Interviewer: What surface of the target does the binder cover?

Designer: A mostly helical face of a Ryr domain-containing protein from Flavobacterium, where tryptophans and other hydrophobic side chains lie among charged ones, along with a neighbouring loop. Nothing here is measured in a lab: the structures are predicted, and each effect is judged from the computed interface.

Interviewer: The target sequence is: MKKEEIKNYIENQNEIIELVSEQVHNHWMIWAKELLQSEPNISIERRTRWKDECFMDYKDLSEEMKNLDRKFATEIVKTIFKK

The starting binder, a nanobody, is: QVQLVESGGGSVQAGGSLRLSCAASGNTFIFYAMGWFRQGPGKEREGVASISTVGGSTYYTDSVKGRFTISQDNAKNTIYLQMNSLKPEDTAMYFCAGDAIGPGPPIKVSDYDYWGRGTQVTVSS

Folding the sequences together gives this model.
């Protein structure tokens, strides 16, 4: 495999990870917002932190928050491409 | 299926140190955070320390700041609690917990879904 083909392959994998991470985040937000409405035991600290740091579009998340989504996205992508 | 197994508990005199370990096994990739909790005689379970599984952000309850340190070894799916300058008030059953609900390492019992069986720490005067 040529060097340029390897570079393009890696860039495509990173792009796939980002696309999957965005959907992981979107799905989590739907679930988390429903959880906050239905579960009175979720702490005020957690509710506040989620509103301030997590309830926003993926592109606006901090790198730390994105890396949590990328952890899950990587496992999903690995499952699809089984080695 | 996830299992959390604590170890390292025991008896120590005041001023001493102990190091707790919690090994997580099974489908542990689901955790956003892990933490340590404790329950003293006749008391409610309370948070001690928590750590994010990615990035390593930590949180401590005020009564242990400067004395206890939470850490993790992601390669071993293990968290630790280094307990220094132990006091009789630190006597408790210590529990490991896992949070699969969302980001931000919580310190409240109600924010954790997965629990170990606990390890006893006894600090004598």
């Amino acid at each position: 495999m040529k060097k340029e083909e390897i570079k393009n392959y890696i860039e495509n994998q990173n792009e796939i990870i980002e696309l999957v991470s965005e959907q992981v985040h979107n799905h989590w937000m739907i679930w988390a917002k429903e959880l906050l409405q239905s579960e009175p035991n979720i702490s005020i600290e957690r509710r506040t932190r989620w509103k301030d740091e997590c309830f926003m579009d993926y592109k606006d998340l901090s790198e730390e928050m994105k890396n949590l989504d990328r952890k899950f996205a990587t496992e999903i992508v690995k499952t699809i491409f089984k080695k | 299926q996830v299992q959390l197994v604590e170890s390292g508990g025991g008896s120590v005199q005041a001023g001493g140190s102990l190091r707790l370990s919690c090994a997580a096994s099974g489908n542990t990739f689901i955790f956003y955070a892990m933490g340590w909790f404790r329950q003293g005689p006749g008391k409610e379970r309370e948070g001690v320390a928590s750590i994010s599984t990615v990035g390593g952000s930590t949180y401590y309850t005020d009564s242990v700041k400067g004395r206890f340190t939470i850490s993790q070894d992601n390669a071993k799916n293990t968290i630790y609690l280094q307990m220094n300058s132990l006091k009789p008030e630190d006597t408790a059953m210590y529990f490991c917990a896992g949070d699969a609900i969302g980001p931000g390492p919580p310190i409240k019992v109600s924010d954790y879904d997965y629990w170990g069986r606990g390890t006893q720490v006894t600090v004598s005067s």

Numbering runs sequentially along each chain, with no antibody scheme. How do they meet?

Designer: The binder's CDR3 loop runs across target Trp28, Arg46 and Trp50, while CDR1 and CDR2 cover the helix carrying Glu64, Leu68, Lys71 and Phe72. Each round edits the parent sequence, meaning the best design so far.

Interviewer: The first round puts arginine in place of the binder's Pro106, in CDR3. What happens?

Designer: Predicted affinity decreases sharply. Pro106 rests against target Arg46, and the variant has no reliable pose. Arginine would bring one positive charge near another and remove the proline's restraint on the loop. Either could matter, and we keep proline.

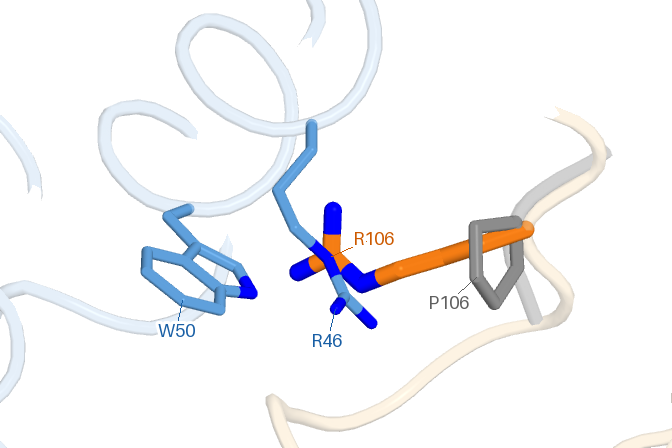
Arginine in place of Pro106, overlaid on the parent's pose near Arg46 and Trp50, with the old side chain gray, the new one orange and target residues blue. In every panel, a dashed line is a polar contact in that particular model; only those that persist from model to model count as bonds in the text.

Interviewer: What about tryptophan in place of Pro103, in the same loop?

Designer: That is predicted to be severely damaging, so it is dropped. Pro103 nestles against target Trp28, Cys54, Met65 and Leu68, with backbone hydrogen bonds to Arg46 and Trp50. The variant cannot be placed with confidence, but the broad double ring may be the wrong shape for this pocket.

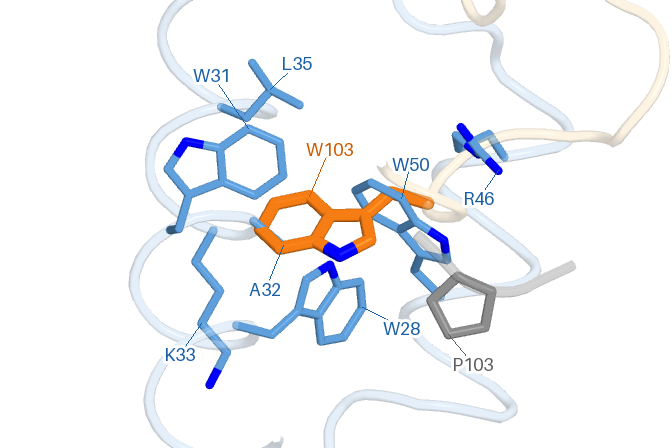
Tryptophan in place of Pro103, overlaid on the parent's pose, with target residues including Trp28, Arg46 and Trp50.

Interviewer: And phenylalanine in place of Tyr32, in CDR1?

Designer: The variant is predicted to bind far more weakly, and its position on the target becomes uncertain. Tyr32 lies against target Leu68 and Phe72, as phenylalanine could in principle do. Only the hydroxyl is removed, and the contacts don't explain why that costs so much. Tyrosine stays.

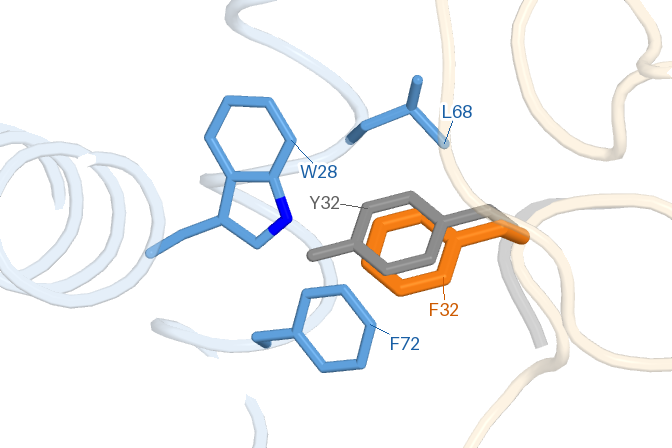
Phenylalanine in place of Tyr32, overlaid on the parent's pose beside target Trp28, Leu68 and Phe72.

Interviewer: Next door, how does isoleucine in place of Phe31 fare?

Designer: Predicted affinity decreases steeply, and the parent is unchanged. Phe31 hydrogen-bonds to target Lys71 through its backbone, which isoleucine also has, yet no convincing complex emerges. Perhaps the aromatic ring supports the shape of CDR1, though the contacts cannot tell us.

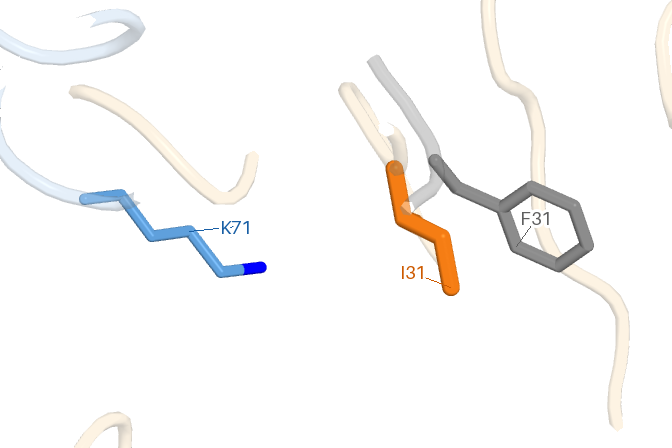
Isoleucine in place of Phe31, shown with target Lys71.

Interviewer: Back in CDR3, what does arginine in place of Ile101 do?

Designer: Predicted affinity increases, and this becomes the parent sequence. Like isoleucine, arginine makes a backbone hydrogen bond to target Trp28 and sits against Trp31 and Trp50, but it also reaches Leu35. Its long chain and flat guanidinium group can lie well along aromatic rings, which may account for the gain.

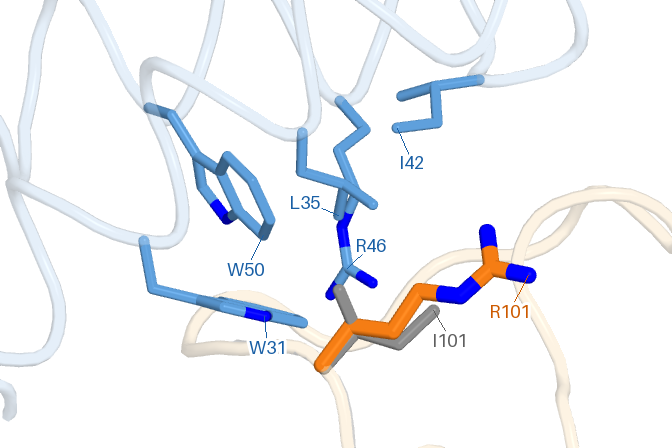
Arginine in place of Ile101, among target Trp31, Leu35, Ile42, Arg46 and Trp50.

Interviewer: Now take arginine in place of Ser57, in CDR2.

Designer: It is predicted to be tolerated, with no real gain, so serine remains. Serine's hydrogen bond to target Glu64 gives way to salt bridges with Glu53 and Glu64, but the new charge also sits near target Arg49. Elsewhere, the backbone of binder Pro105 gains a hydrogen bond to Arg49, while binder Tyr32 loses contact with Leu68. The gains and costs plausibly cancel.

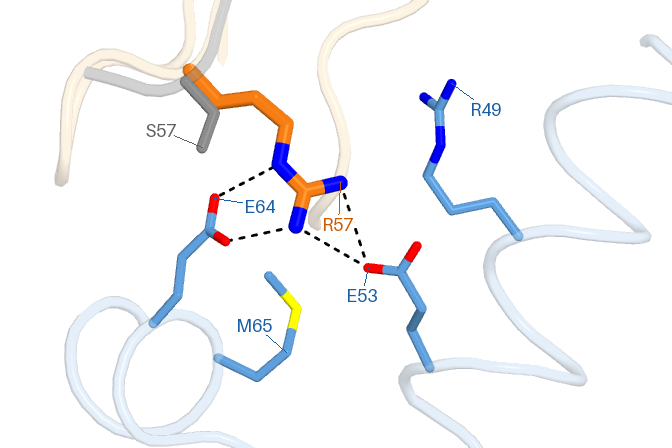
Arginine in place of Ser57, with target Arg49, Glu53, Glu64 and Met65.

Interviewer: What follows from lysine in place of Ile30, in CDR1?

Designer: A large decrease in predicted affinity, so the edit is set aside. Ile30 only grazes target Phe72, and the variant has no trustworthy pose. Repulsion from nearby target Lys71 is conceivable, but so faint a contact explains little.

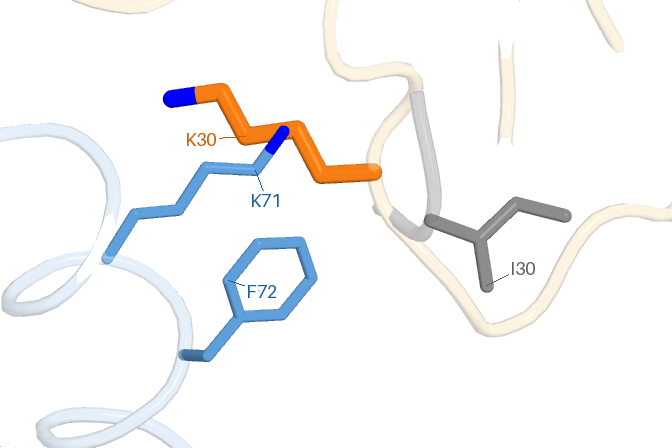
Lysine in place of Ile30, overlaid on the parent's pose near target Lys71 and Phe72.

Interviewer: And proline in place of Gly102, in CDR3?

Designer: This is predicted to be very damaging, and glycine is retained. The backbone of Gly102 hydrogen-bonds to target Arg46, whereas the variant finds no dependable binding position. Proline lacks a backbone NH and permits far fewer conformations, so it probably cannot reproduce this stretch of loop.

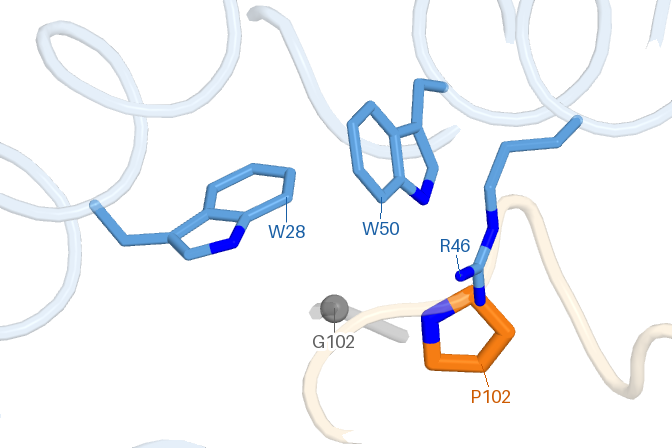
Proline in place of Gly102, overlaid on the parent's pose by target Trp28, Arg46 and Trp50.

Interviewer: Suppose the round puts glutamate in place of Arg101.

Designer: Predicted affinity is about the same, so arginine carries on. Glutamate keeps the backbone bond to target Trp28 and the contacts with Leu35 and Trp50. It gives up Trp31 but forms a salt bridge with Arg46, which may compensate. A positive charge does not appear to be required here.

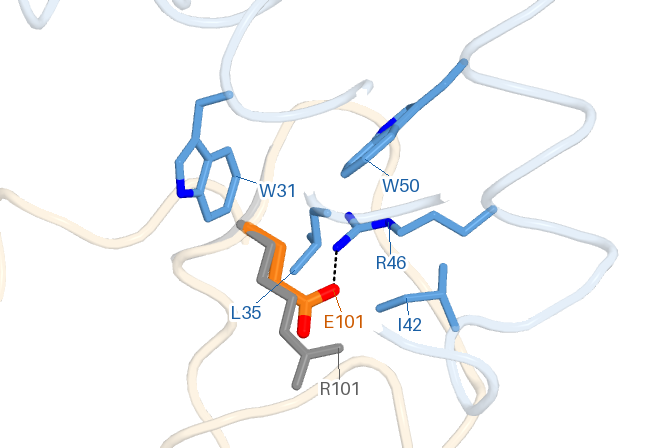
Glutamate in place of Arg101, among target Trp31, Leu35, Ile42, Arg46 and Trp50.

Interviewer: How about tyrosine in place of Val54, in CDR2?

Designer: That design is predicted to bind more weakly and is not kept. Both side chains touch target Asn67, Leu68 and Lys71, so the larger ring finds no new partner. It may fit less comfortably against the helix, although the contacts show no clear cause.

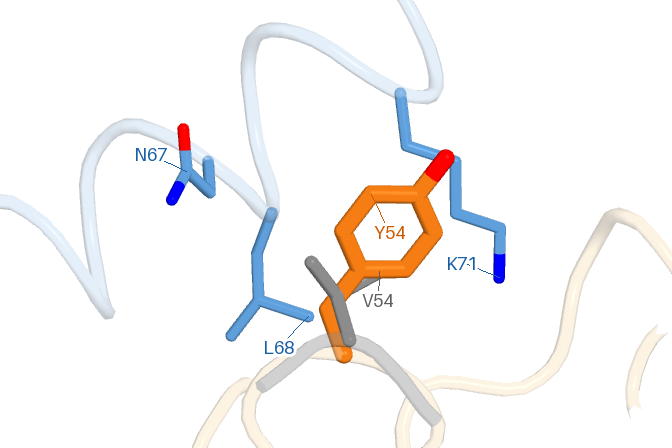
Tyrosine in place of Val54, beside target Asn67, Leu68 and Lys71.

Interviewer: In the same loop, what of leucine in place of Ser52?

Designer: Predicted affinity decreases, so we stay with serine. Ser52 brushes target Glu64 and Leu68, and leucine just as lightly brushes Arg49 and Glu64. In CDR3, Gly104 loses its backbone hydrogen bond to target Arg46 while Asp111 gains one. A greasy side chain seems poorly suited to these charged neighbours.

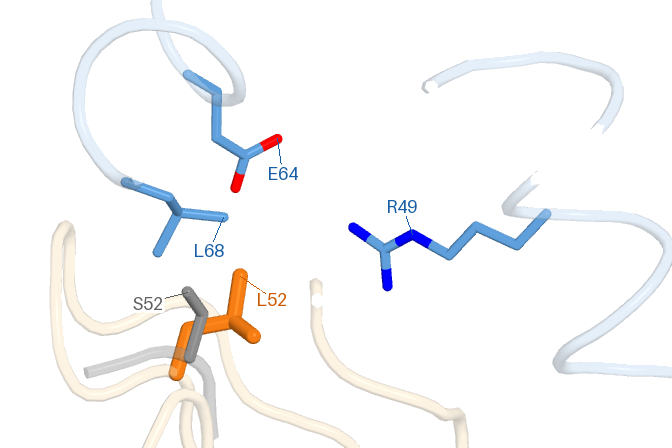
Leucine in place of Ser52, near target Arg49, Glu64 and Leu68.

Interviewer: What happens with tyrosine in place of Pro103?

Designer: The edit is predicted to be advantageous, and it joins Arg101 in the parent sequence. Tyrosine preserves proline's contacts with target Trp28, Cys54, Met65 and Leu68, and the backbone bonds to Arg46 and Trp50. It also extends to His25 and Asp69, touching and hydrogen-bonding to both, while binder Ser52 gains a hydrogen bond to Glu64.

The pocket appears to suit a single ring with a polar tip. That could explain the contrast with tryptophan, though that edit belongs to a parent that still has Ile101.

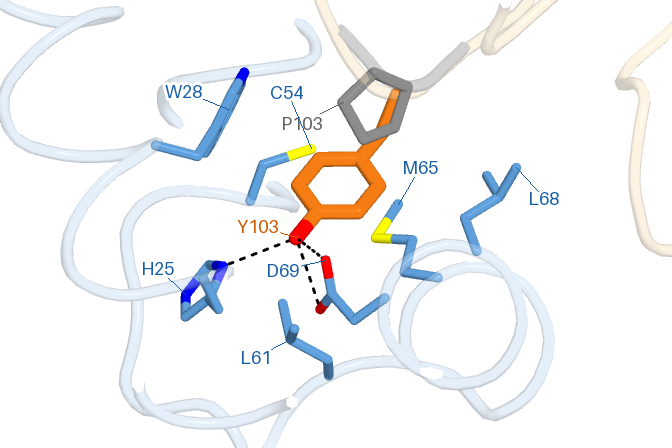
Tyrosine in place of Pro103, surrounded by target His25, Trp28, Cys54, Leu61, Met65, Leu68 and Asp69.

Interviewer: On that parent, what about lysine in place of Arg101?

Designer: It is predicted to bind much more weakly, and arginine stays. In this parent, Arg101 lies against target Trp31 and Trp50 and bonds to Trp28 through its backbone. Lysine does the same and adds Leu35 and Ile42, but its charge lands close to target Arg46. Binder Tyr103 loses its backbone bond to Arg46, and Ser52 its bond to Glu64. Since both arginine and glutamate are accommodated, the trouble may be where lysine places its compact positive charge.

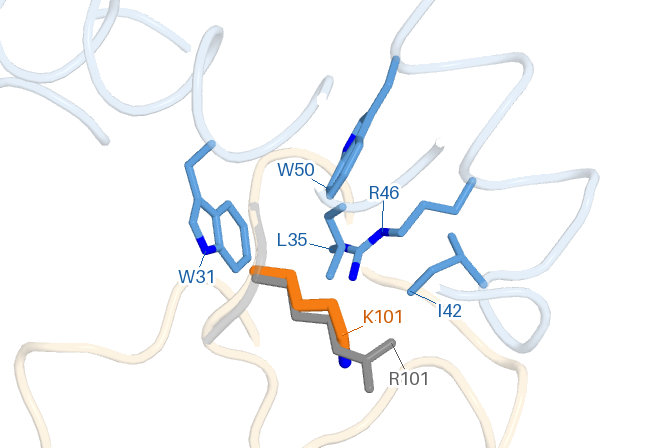
Lysine in place of Arg101, among target Trp31, Leu35, Ile42, Arg46 and Trp50.

Interviewer: And tyrosine in place of Phe29, in CDR1?

Designer: Predicted affinity hardly moves, so phenylalanine is kept. Either residue makes the backbone bond to target Lys71 and leans on Phe72. Tyrosine also touches Glu75, but its hydroxyl finds no hydrogen-bond partner on the target, which may be why it adds nothing.

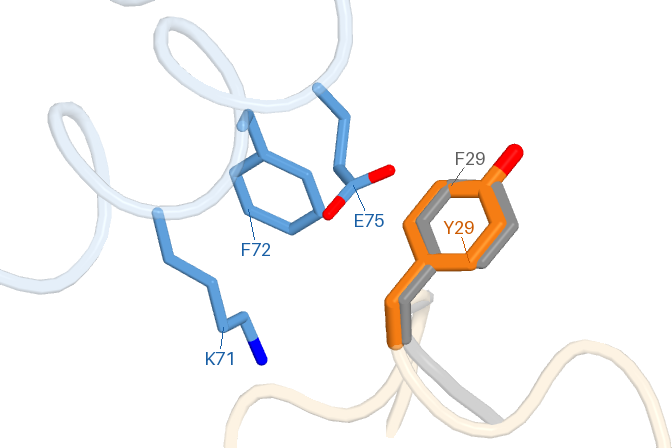
Tyrosine in place of Phe29, with target Lys71, Phe72 and Glu75.

Interviewer: What does threonine in place of Val54 give?

Designer: It is predicted to be tolerated, without displacing the parent. Threonine holds on to target Asn67 and Leu68 but loses Lys71, while binder Ser57 gains a backbone hydrogen bond to Glu64. Threonine is shaped much like valine, so, taken with the tyrosine result, size seems to matter more here than polarity.

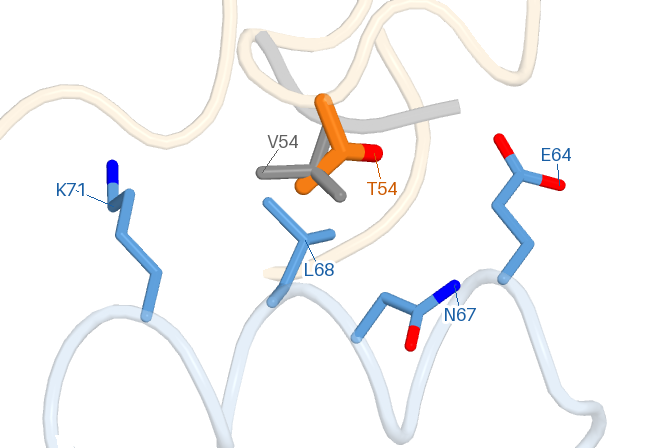
Threonine in place of Val54, with target Glu64, Asn67, Leu68 and Lys71.

Interviewer: And glycine in place of Pro106?

Designer: Predicted affinity decreases greatly. Proline's contact with target Arg46 has no clear replacement, as the variant yields no credible pose. Glycine is uncharged, so repulsion cannot explain both edits at this position. More likely, the proline ring matters for its fit or for stiffening CDR3.

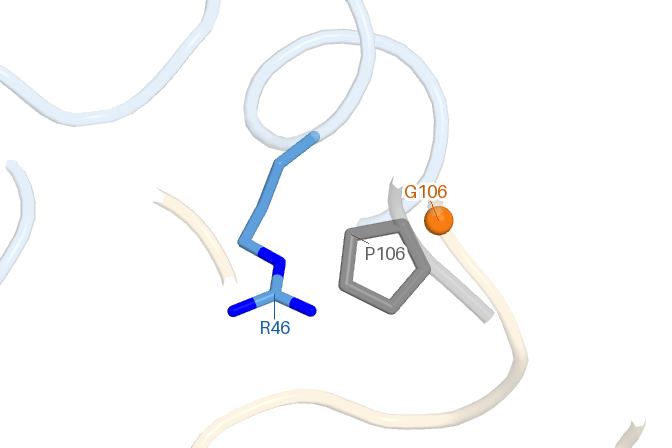
Glycine in place of Pro106, shown with target Arg46.

Interviewer: Which design comes out best overall?

Designer: The one with arginine in place of Ile101 and tyrosine in place of Pro103. It is predicted to bind far more tightly than the starting nanobody, although confidence in its interface is only moderate.

Its sequence is: QVQLVESGGGSVQAGGSLRLSCAASGNTFIFYAMGWFRQGPGKEREGVASISTVGGSTYYTDSVKGRFTISQDNAKNTIYLQMNSLKPEDTAMYFCAGDARGYGPPIKVSDYDYWGRGTQVTVSS

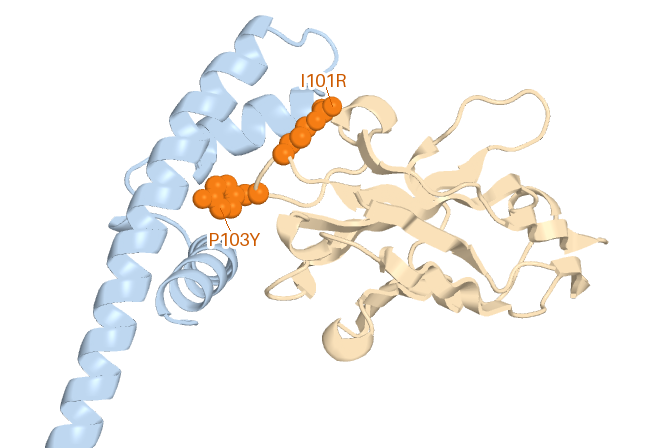
The whole final complex, with the target pale blue, the binder pale orange and the edited side chains, Arg101 and Tyr103, as orange spheres.

Interviewer: So what does this target want from a binder?

Designer: The predictions favor a CDR3 built around target Arg46, which meets binder Asp99 in a salt bridge, the backbone from Gly102 to Gly104 in hydrogen bonds, and Pro106 and Asp111 in close contact. They favor tyrosine at binder position 103, filling the hydrophobic pocket and bonding to target His25 and Asp69. At 101 they favor arginine against the target's tryptophans, with glutamate comparable in the parent that still has Pro103.

On the helix bearing target Leu68 and Lys71, they favor the binder's existing Ile30, Phe31 and Tyr32, with either phenylalanine or tyrosine at 29, a small polar residue at 52 and a compact branched one at 54. They argue against replacing Gly102 with proline or removing Pro106, and against lysine at 30 or 101, tryptophan at 103 and added bulk at 52 or 54. Extra contacts or salt bridges do not by themselves raise predicted affinity.